# Sequential Redesign of an Antibody Fv against a Prolixibacter Cofactor-Biosynthesis Domain Protein

The target is a dinitrogenase iron-molybdenum cofactor biosynthesis domain-containing protein from Prolixibacter; the sequence used may be a single domain of it. The binder is an antibody Fv, with a heavy chain (HC) and a light chain (LC). Binder residues carry a chain label, and both proteins are numbered sequentially along the chains shown.

Target sequence: MKESLRFAFAVNQGHAFEKKHFGEAERFLIYEHRDDELSLIDEYQNPFIQSGEEFLHGSPRKGKAIISFLKELGVDVLVAREFGRNLHMVREYFIPVIISATCIGEVTEVLLKHIYWLKEEKRKTVRHYALYQINLGILKMPQRFDKNYQTEEQ

Starting binder, heavy then light chain: VH: QVQLVQSGAEVKKPGASVKVSCKASGYTFTRYPIHWVRQAPGQRLEWMGWINPSNGETRYSQKFQDRVTITRDTSTTTAYMELSSLRSEDTAVYYCALLYIYAPINGINIWGQGTMVTVSS VL: DIVMTQSPDSLAVSLGERATINCKSSQSDDDDAVAKGLFAWYQQKPGQPPNLLIYWGSTRASGVPDRFSGSGSGTDFTLTISSLQAEDVAVYYCHQGDIDIRTFGGGTKVEIK

In silico complex, binder last:
């Protein structure tokens, strides 16, 4: 039947998108696209967040632990305000979507509207998915990556 | 209520293949990955790989990746693990399991009953 | 790769007394929360599949009695059975891993003295 896609939204306790990079998220909301609907199916605490203290989130080990957790939840698309230094690793496992909005409803509307592009990206046999951005209600693939990230070209 | 029921014991010769089935019931089959883990007599548990039943995506441990194939059939809610080029050291109990860590609603941790595979000349 | 070293290999404890099992992970990650979040304890009774006892280092799985507790962080983890019962005779395994590597310890056999 139709292919499904599963999304993880990196959010805080109030279900707004986490302002810092995805590793700082307090919770992950799991949305699934099936039969022309995008709906919340699960919600999980981030098992790797330490209480009360800031951590340096450049550790590849922490990034991989979160990736492993989300991959075991069947996630295809990771939606966050920032991916930090782990963007290259994230792209090996997920389609990354950078958002500027903090409102879940705005993001879900855009993702649903452009679901075909994300399904096409998932069907590719590449080991590094393209980076997408939601900007002004439009899903885009940026021409250029953040300077702090290793470029896709090797 | 949640169950994983495996196929029966098998006796194989070196060089053959074995395919073990794992029938899931009592939950939405496509929601959670299924893992395969084996245990040789008197030895530790060894993780072999997992499958995402919703899309068929797999990950294999490096030790087994050249010989193991994990598949699923969503219409029968069944996962399969096939191990090829069997050797005597592959004699073990093979388990399927829901090995997934999450908070706070459904701490599902269910193992199949195990399938003994004996490889002997 | 992660190497998990359990101690002791076997343990005999009188009914109602405390049993303590240790597990050391070879990982050198200085992020203690990550190490704890990837860490679990399993119980395997004779003739049965393993059963999850503790996940995230210290969280009891559903249905696990209060006498089981997990502690530790970083590279050193401990499973404690505060008052051993007859049904606790089993082999106990620590476990840690990520997306590509899942490693179990060698096991600790717990028996009634």
């Amino acid at each position: 039947m139709k292919e499904s896609l599963r999304f993880a939204f990196a959010v805080n306790q109030g279900h707004a998108f986490e302002k810092k990079h995805f590793g700082e998220a307090e919770r992950f909301l799991i949305y699934e696209h099936r039969d022309d609907e995008l709906s919340l199916i699960d919600e999980y605490q981030n098992p790797f967040i330490q209480s009360g203290e800031e951590f340096l989130h450049g550790s590849p080990r922490k990034g991989k632990a979160i990736i492993s957790f989300l991959k075991e939840l069947g996630v295809d698309v990771l939606v966050a305000r920032e991916f930090g230094r782990n963007l290259h690793m994230v792209r090996e496992y997920f389609i990354p979507v950078i958002i500027s909005a903090t409102c879940i409803g705005e993001v879900t509307e855009v993702l649903l509207k452009h679901i075909y592009w994300l399904k096409e990206e998932k069907r590719k046999t590449v080991r590094h998915y393209a980076l997408y951005q939601i900007n002004l209600g439009i899903l885009k693939m940026p021409q250029r990556f953040d300077k702090n990230y290793q470029t896709e070209e090797q | 209520q949640v169950q994983l029921v495996q196929s029966g014991a098998e006796v194989k010769k070196p060089g053959a293949s074995v395919k073990v089935s794992c029938k899931a019931s009592g939950y939405t089959f496509t929601r959670y990955p299924i893992h395969w883990v084996r245990q040789a007599p008197g030895q530790r548990l060894e993780w072999m790989g997992w499958i995402n039943p919703s899309n068929g995506e797999t990950r294999y441990s490096q030790k087994f990746q050249d010989r193991v194939t994990i598949t699923r059939d969503t219409s029968t809610t069944t996962a399969y693990m096939e191990l090829s080029s069997l050797r005597s050291e592959d004699t073990a109990v093979y388990y399927c399991a829901l090995l997934y860590i999450y908070a706070p609603i459904n701490g599902i941790n269910i193992w199949g009953q195990g399938t003994m595979v004996t490889v002997s000349s | 790769d992660i190497v998990m070293t359990q101690s002791p290999d076997s343990l005999a404890v009188s009914l109602g007394e405390r049993a303590t099992i240790n597990c050391k992970s070879s990982q050198s990650d200085d992020d203690d929360a990550v190490a704890k979040g990837l860490f679990a304890w399993y119980q395997q009774k004779p003739g049965q599949p393993p059963n999850l006892l503790i996940y995230w280092g210290s969280t009891r799985a559903s249905g696990v009695p209060d006498r089981f507790s997990g502690s530790g962080s970083g590279t050193d983890f401990t499973l404690t059975i505060s008052s051993l019962q007859a049904e606790d005779v089993a082999v106990y395994y620590c476990h840690q891993g990520d997306i590509d590597i899942r490693t179990f310890g060698g096991g600790t056999k717990v028996e009634i003295k």

In the starting model, the binder covers a helical surface rich in basic residues: Arg61, Lys62, Lys64 and Lys71, with acidic Glu72 among them. Arg6 and Asp42 lie on neighboring strands, and Pro47 and Phe48 on a loop. HC Arg31 pairs with Asp42, HC Glu57 with Lys71 and Lys122, and LC Asp29 with Arg61, while LC Ile99 lies across Lys64, Ser68, Lys71 and Tyr93.

Both the structures and the verdicts on binding here are computed, drawn from modelled complexes and the confidence placed in their interfaces, not from measurement. Each design alters the reference, the best binder so far, which is at first the starting binder.

## 1. HC Ala103 to Leu

HC Ala103 sits in CDR-H3, where its small side chain has only marginal contact with target Tyr44. The replacement puts a larger aliphatic group there.

If HC Ala103 to Leu were made, binding of this binder to the target would probably be compromised. The reference is unchanged. The model does not place Leu103 reliably, so its contacts remain unknown; the added bulk may simply fit poorly.

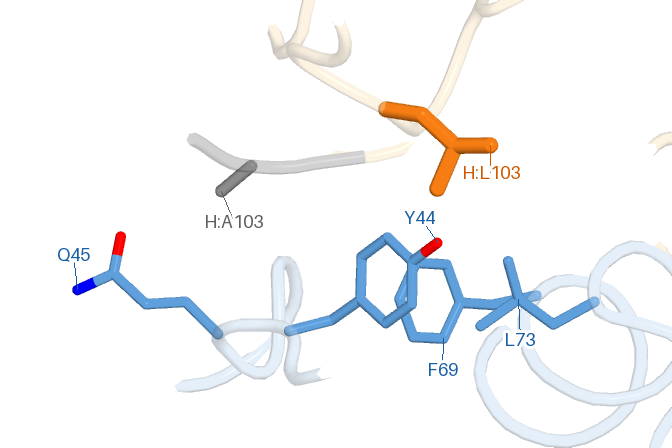
HC Ala103 to Leu, laid onto the earlier design's pose, with the old side chain gray, the new one orange and target Tyr44, Gln45, Phe69 and Leu73 blue. Dashes in these pictures mark polar contacts in a single prediction; a bond that most other predictions lack is treated as absent in the text.

## 2. HC Arg31 to Ser, LC Leu38 to Gln and LC Ile99 to Leu

Three replacements are made together. HC Arg31, in CDR-H1, forms a salt bridge with target Asp42, and its backbone hydrogen-bonds to Arg6. LC Leu38, in CDR-L1, rests against Phe48 and Ala65. LC Ile99, in CDR-L3, lies against Lys64, Ser68, Lys71 and Tyr93, with a backbone hydrogen bond to Ser68.

It seems that this trio, when placed in the reference, is highly unfavorable to predicted binding, and it is set aside. None of the new side chains is modelled with confidence. Ser31 cannot supply the charge that pairs with Asp42, but the trio does not reveal how the loss is shared.

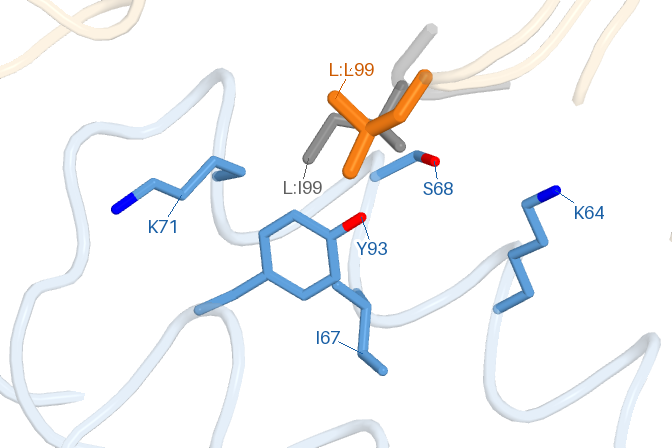
LC Ile99 to Leu, with target Lys64, Ile67, Ser68, Lys71 and Tyr93.

## 3. HC Arg31 to Phe

Here HC Arg31 is altered alone. Its salt bridge with target Asp42 is at stake, as is the backbone hydrogen bond to Arg6; the newcomer is aromatic and uncharged.

Under HC Arg31 to Phe, predicted affinity for the target goes down by a wide margin, and the reference stands. The pose of Phe31 is uncertain. A likely reason is that Phe cannot replace the positive charge facing Asp42.

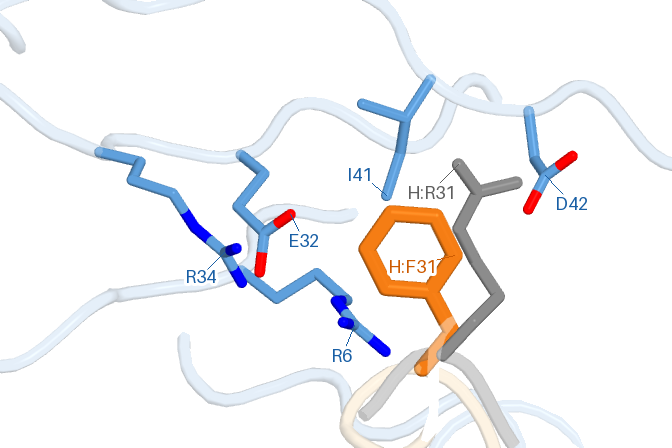
HC Arg31 to Phe, laid onto the earlier design's pose, with target Arg6, Glu32, Arg34, Ile41 and Asp42.

## 4. HC Ser54 to Asp, LC Asp98 to Ala and LC Arg102 to His

HC Ser54, in CDR-H2, lies at the margin of contact with target Ser4 and Arg6. In CDR-L3, LC Asp98 rests on Lys64 and LC Arg102 forms a salt bridge with Glu72. All three are replaced at once.

If these replacements were made, predicted binding would probably be left almost untouched; the reference is kept. Asp54 gains a salt bridge with target Arg34 but comes near the like-charged Glu32. Ala98 has no lasting contact, and His102 hydrogen-bonds to Glu72. The pose also shifts, losing the salt bridge between LC Asp100 and Lys64. Gains and losses may offset one another, though the separate effects are hidden.

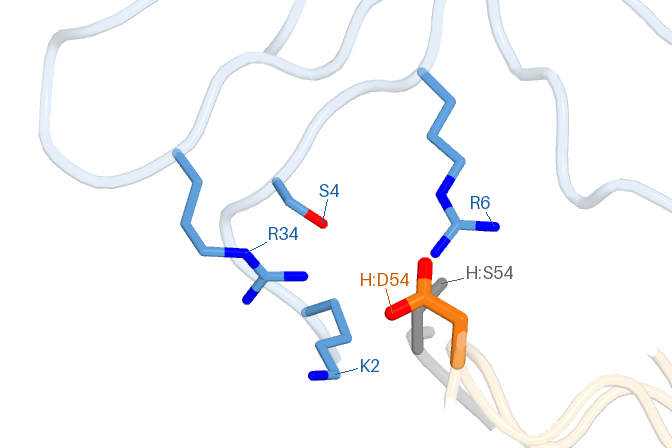
HC Ser54 to Asp, with target Lys2, Ser4, Arg6 and Arg34.

## 5. HC Ser54 to Val

The same CDR-H2 position now changes alone. Small, polar HC Ser54, close to target Ser4 and Arg6, gives way to a branched, nonpolar side chain.

It seems that HC Ser54 to Val, when placed in the reference, is unfavorable to predicted binding, so Ser54 stays. Val54 is not confidently positioned. Its nonpolar character may suit these polar neighbors poorly.

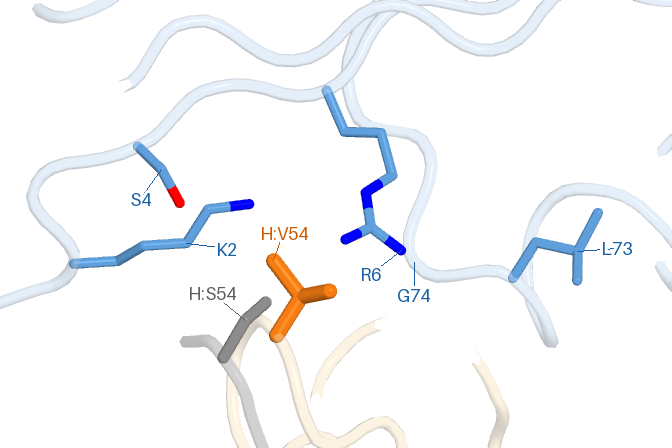
HC Ser54 to Val, with target Lys2, Ser4, Arg6, Leu73 and Gly74.

## 6. HC Ala103 to Pro, LC Val34 to Ile and LC Ile99 to Leu

HC Ala103 again has its slight contact with target Tyr44. LC Val34, in CDR-L1, lies against Arg61 and Lys62, and LC Ile99 spans Lys64, Ser68, Lys71 and Tyr93.

Under this set of replacements, predicted affinity for the target goes down, and none is carried forward. The model gives no dependable position for any of the three new residues. The contacts therefore do not explain the result, nor can it be assigned to one replacement.

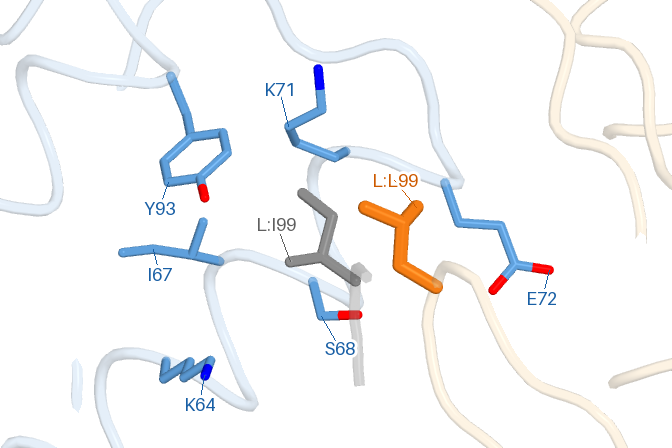
LC Ile99 to Leu, with target Lys64, Ile67, Ser68, Lys71, Glu72 and Tyr93.

## 7. HC Pro33 to Leu, LC Ala33 to Leu and LC Gly37 to Ala

HC Pro33, in CDR-H1, rests on target Glu72. In CDR-L1, LC Ala33 touches Gln50, and LC Gly37 only skirts Phe48. Each replacement introduces a larger aliphatic side chain or, at LC 37, a methyl group.

If these replacements were made, binding of this binder to the target would probably be greatly improved. All three enter the reference. HC Leu33 now lies against Lys71, LC Leu33 keeps Gln50, and LC Ala37 reaches Phe48. Elsewhere HC Ala103 meets Leu73, while LC Gln27 loses its hydrogen bond to Arg61. Added nonpolar surface may help, but the three contributions are not separated.

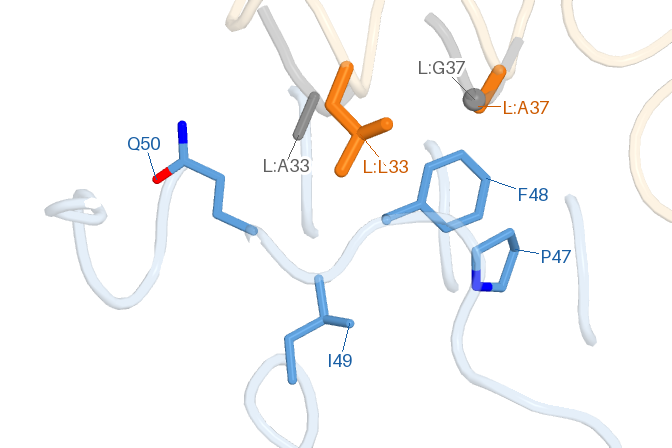
LC Ala33 to Leu and LC Gly37 to Ala, with target Pro47, Phe48, Ile49 and Gln50.

## 8. LC Asp98 to Glu

In the new reference, LC Asp98 both rests on target Lys64 and forms a salt bridge with it. Glu keeps the negative charge on a longer side chain.

It seems that LC Asp98 to Glu, when placed in the reference, is inconsequential for predicted binding, and Asp98 is retained. Glu98 pairs with Arg61 instead of Lys64. HC Tyr102 and HC Ala103 lose some contacts, while LC Asp31 gains others. Either basic partner may satisfy the acid, which would fit the small effect.

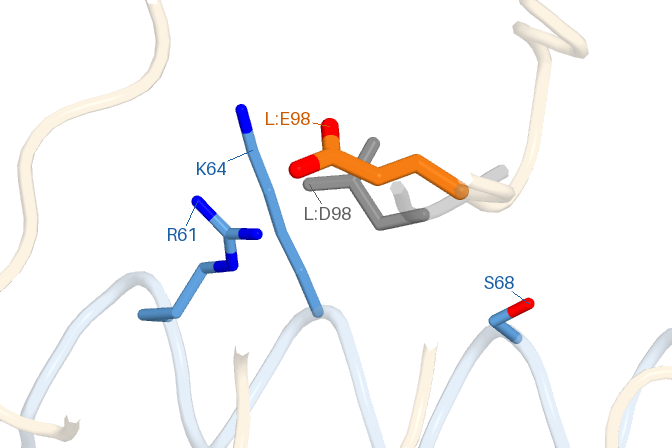
LC Asp98 to Glu, with target Arg61, Lys64 and Ser68.

## 9. LC Asp100 to Glu

LC Asp100, also in CDR-L3, forms a salt bridge with target Lys64 and a hydrogen bond with Tyr93. This replacement, too, lengthens an acid without changing its charge.

Under LC Asp100 to Glu, predicted affinity for the target goes down; Asp100 remains. Glu100 keeps Tyr93 but exchanges Lys64 for Arg127. HC Arg59 also loses Tyr93, and HC Ala103 loses Phe69 and Leu73. The shorter acid probably suits this place better, as charge alone does not preserve the arrangement.

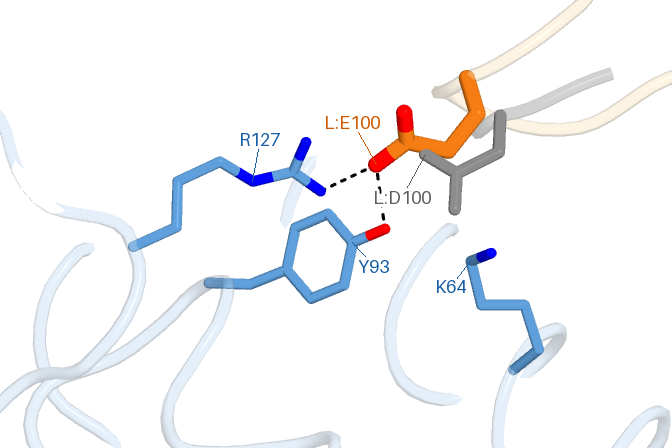
LC Asp100 to Glu, with target Lys64, Tyr93 and Arg127.

## 10. LC Leu38 to Tyr

LC Leu38 lies in CDR-L1 against target Ala65, close to the helix carrying Arg61. Tyr offers an aromatic ring together with a hydroxyl.

If LC Leu38 to Tyr were made, binding would probably be improved, and Tyr38 joins the reference. Its side chain rests on Arg61 and Ala65 and hydrogen-bonds to the backbone of both, although HC Arg59 loses contact with Tyr93. The likely benefit is a side chain that combines nonpolar surface with a polar group.

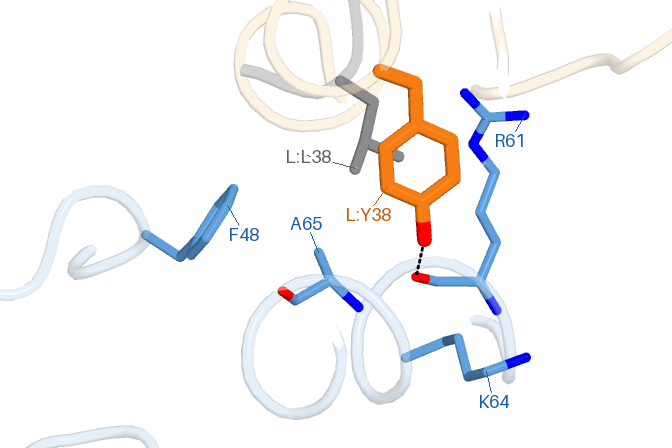
LC Leu38 to Tyr, with target Phe48, Arg61, Lys64 and Ala65.

## 11. HC Arg59 to Ala, HC Tyr100 to Ala and HC Pro104 to Arg

HC Arg59, in CDR-H2, lies against target Arg127 despite their like charges. In CDR-H3, HC Tyr100 rests on Glu72 and HC Pro104 on Phe69. The design removes two large side chains and adds a charged one.

It seems that this combination, when placed in the reference, is strongly unfavorable to predicted binding, and it is not kept. No new side chain has a trustworthy pose. Lost contact surface is a plausible cause, but the design cannot apportion it.

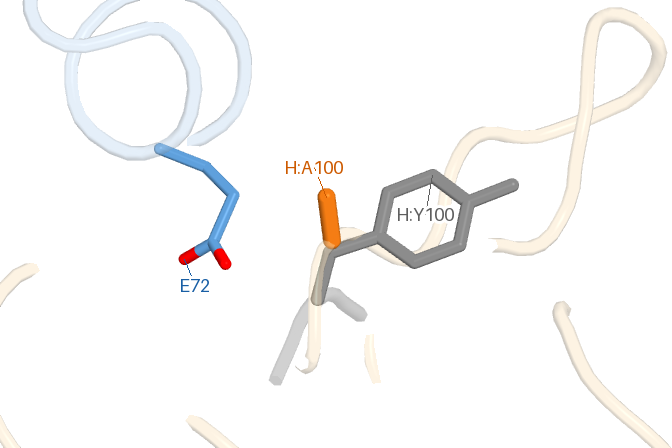
HC Tyr100 to Ala, with target Glu72.

## 12. LC Tyr38 to Phe

This replacement keeps the ring of LC Tyr38 but removes its hydroxyl. In the reference, that side chain hydrogen-bonds to the backbone of target Arg61 and Ala65 and rests on both residues.

Under LC Tyr38 to Phe, predicted affinity for the target goes down, and Tyr38 stays. Phe38 still lies against Arg61 and Ala65 and adds Lys64, but both hydrogen bonds vanish; LC Ile99 also loses Glu72. The hydroxyl therefore appears to matter beyond the ring.

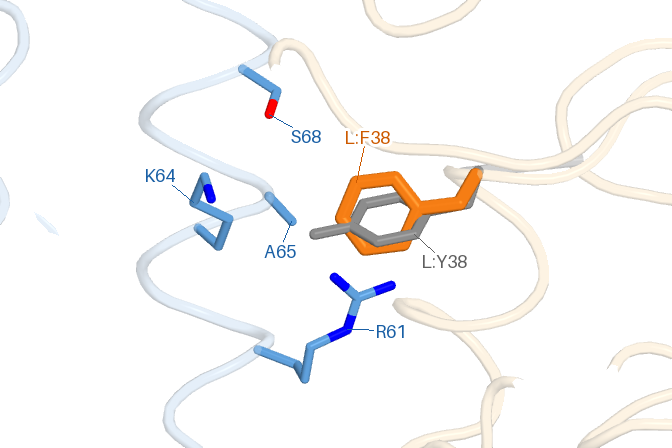
LC Tyr38 to Phe, with target Arg61, Lys64, Ala65 and Ser68.

## 13. HC Leu99 to Lys

HC Leu99, in CDR-H3, has only a fringe contact with target Glu72. Lys brings a positive charge toward that acid.

If HC Leu99 to Lys were made, predicted binding would probably be severely compromised, and Leu99 is retained. Lys99 does lie against Glu72, but the pose shifts: HC Tyr100 leaves Glu72, HC Ile105 leaves Tyr44 and LC Gln27 leaves Arg61. New contacts by HC Tyr32, His35 and Asn52 evidently do not compensate. A charge may be poorly tolerated where a nonpolar residue stood.

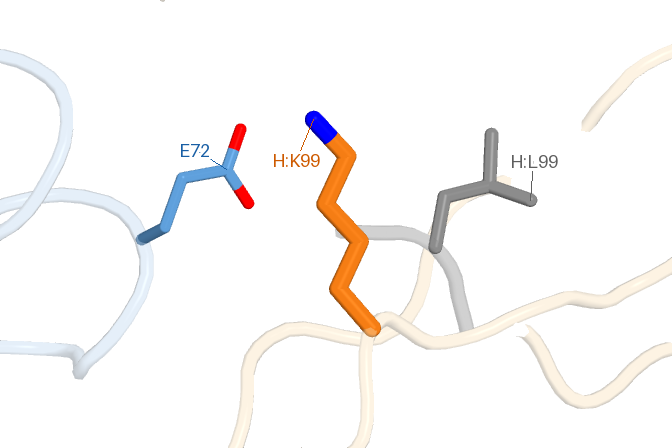
HC Leu99 to Lys, with target Glu72.

## 14. HC Trp50 to Leu

HC Trp50, in CDR-H2, lays its broad aromatic side chain against target Lys71. Leu is nonpolar too, but much smaller.

It seems that HC Trp50 to Leu, when placed in the reference, is very unfavorable to predicted binding; Trp50 stays. Leu50 holds no lasting target contact. On the light chain, Asp29 loses its salt bridge with Arg61, and Gln27 and Val34 lose contacts as well. Leu is probably too small to replace the tryptophan surface.

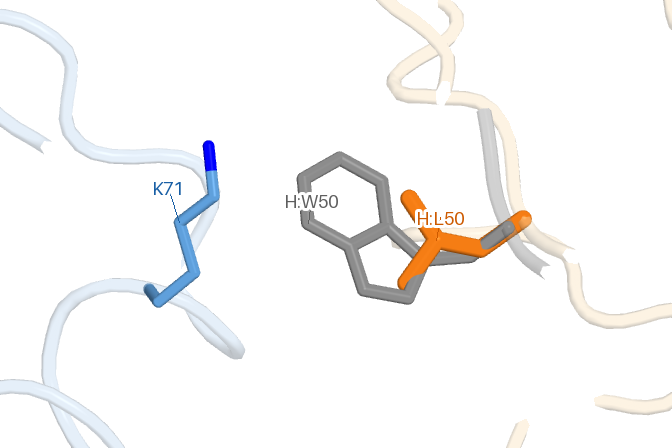
HC Trp50 to Leu, with target Lys71.

## 15. HC Arg31 to His

HC Arg31 is tested once more, with its salt bridge to target Asp42 and backbone hydrogen bond to Arg6 in place. Like-charged Arg6 is also nearby. His is shorter and usually mostly uncharged at neutral pH.

Under HC Arg31 to His, predicted affinity for the target goes down steeply, and Arg31 remains. His31 only grazes Arg6, Glu32 and Leu73; the bond to Asp42 is gone. As with Phe, losing that charge pair is the likeliest reason.

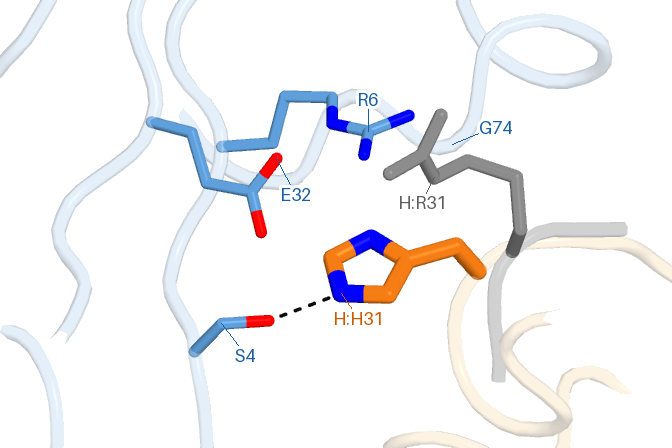
HC Arg31 to His, with the old binder laid onto the new pose and target Ser4, Arg6, Glu32 and Gly74.

## 16. HC Thr28 to Val, HC Tyr100 to Gly and HC Tyr102 to Leu

HC Thr28, in CDR-H1, has no stable target contact. HC Tyr100 rests on target Glu72, and HC Tyr102 on Ser68 and Phe69; both belong to CDR-H3.

If these replacements were made, predicted binding would probably be compromised, and the reference is unchanged. Val28 remains without stable contact and Gly100 barely meets Glu72, whereas Leu102 touches Phe69, Glu72 and Leu73. The pose shifts, costing HC Arg31 its hydrogen bond to Arg6 and HC Ile105 its contact with Tyr44. Loss of aromatic surface may contribute, but the shares are unresolved.

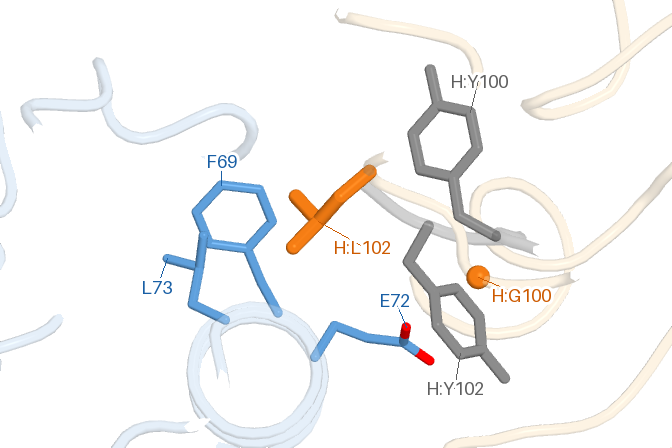
HC Tyr102 to Leu and HC Tyr100 to Gly, with the old binder laid onto the new pose and target Phe69, Glu72 and Leu73.

## The final design and what the target wants

The overall best is the design reached with LC Leu38 to Tyr. It carries HC Leu33, LC Leu33, LC Ala37 and LC Tyr38, is predicted to bind far better than the starting binder, and has a modelled interface of moderate confidence.

Final binder, heavy then light chain: VH: QVQLVQSGAEVKKPGASVKVSCKASGYTFTRYLIHWVRQAPGQRLEWMGWINPSNGETRYSQKFQDRVTITRDTSTTTAYMELSSLRSEDTAVYYCALLYIYAPINGINIWGQGTMVTVSS VL: DIVMTQSPDSLAVSLGERATINCKSSQSDDDDLVAKAYFAWYQQKPGQPPNLLIYWGSTRASGVPDRFSGSGSGTDFTLTISSLQAEDVAVYYCHQGDIDIRTFGGGTKVEIK

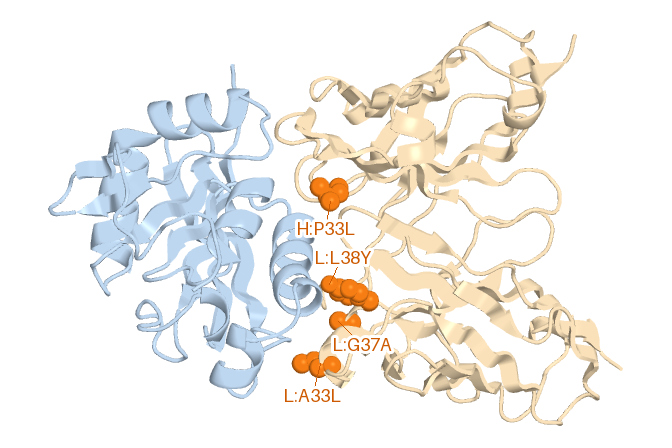
The whole final complex, with the target pale blue, the binder pale orange and the side chains that differ from the start shown as orange spheres.

The predictions favor a binder that matches charge on this basic surface while covering its nonpolar patches. HC 31 needs Arg to face Asp42: Phe and His each fail badly alone, and Ser does so in company. LC 100 favors Asp over the longer Glu, whereas LC 98 is more forgiving, since Glu changes little and Ala appears in a combination that also does.

HC 50 wants the breadth of Trp against Lys71, and HC 99 should stay nonpolar rather than take Lys. LC 38 favors Tyr, whose ring and hydroxyl both seem useful; Leu and Phe rank below it. At HC 54, Ser is preferable to Val, while Asp is tolerated in combination. HC 103 is best left as Ala, with Leu worse alone and Pro worse in company.

Other lessons are less certain. Leu at HC 33 and LC 33 and Ala at LC 37 are favored as a group. Tyr at HC 100 and HC 102 and Arg at HC 59 seem worth keeping, but their losses were seen only in combinations, as was LC Ile99 to Leu. Above all, the predictions advise against giving up the charge at HC 31 or the aromatic surface at HC 50, and against placing a positive charge at HC 99.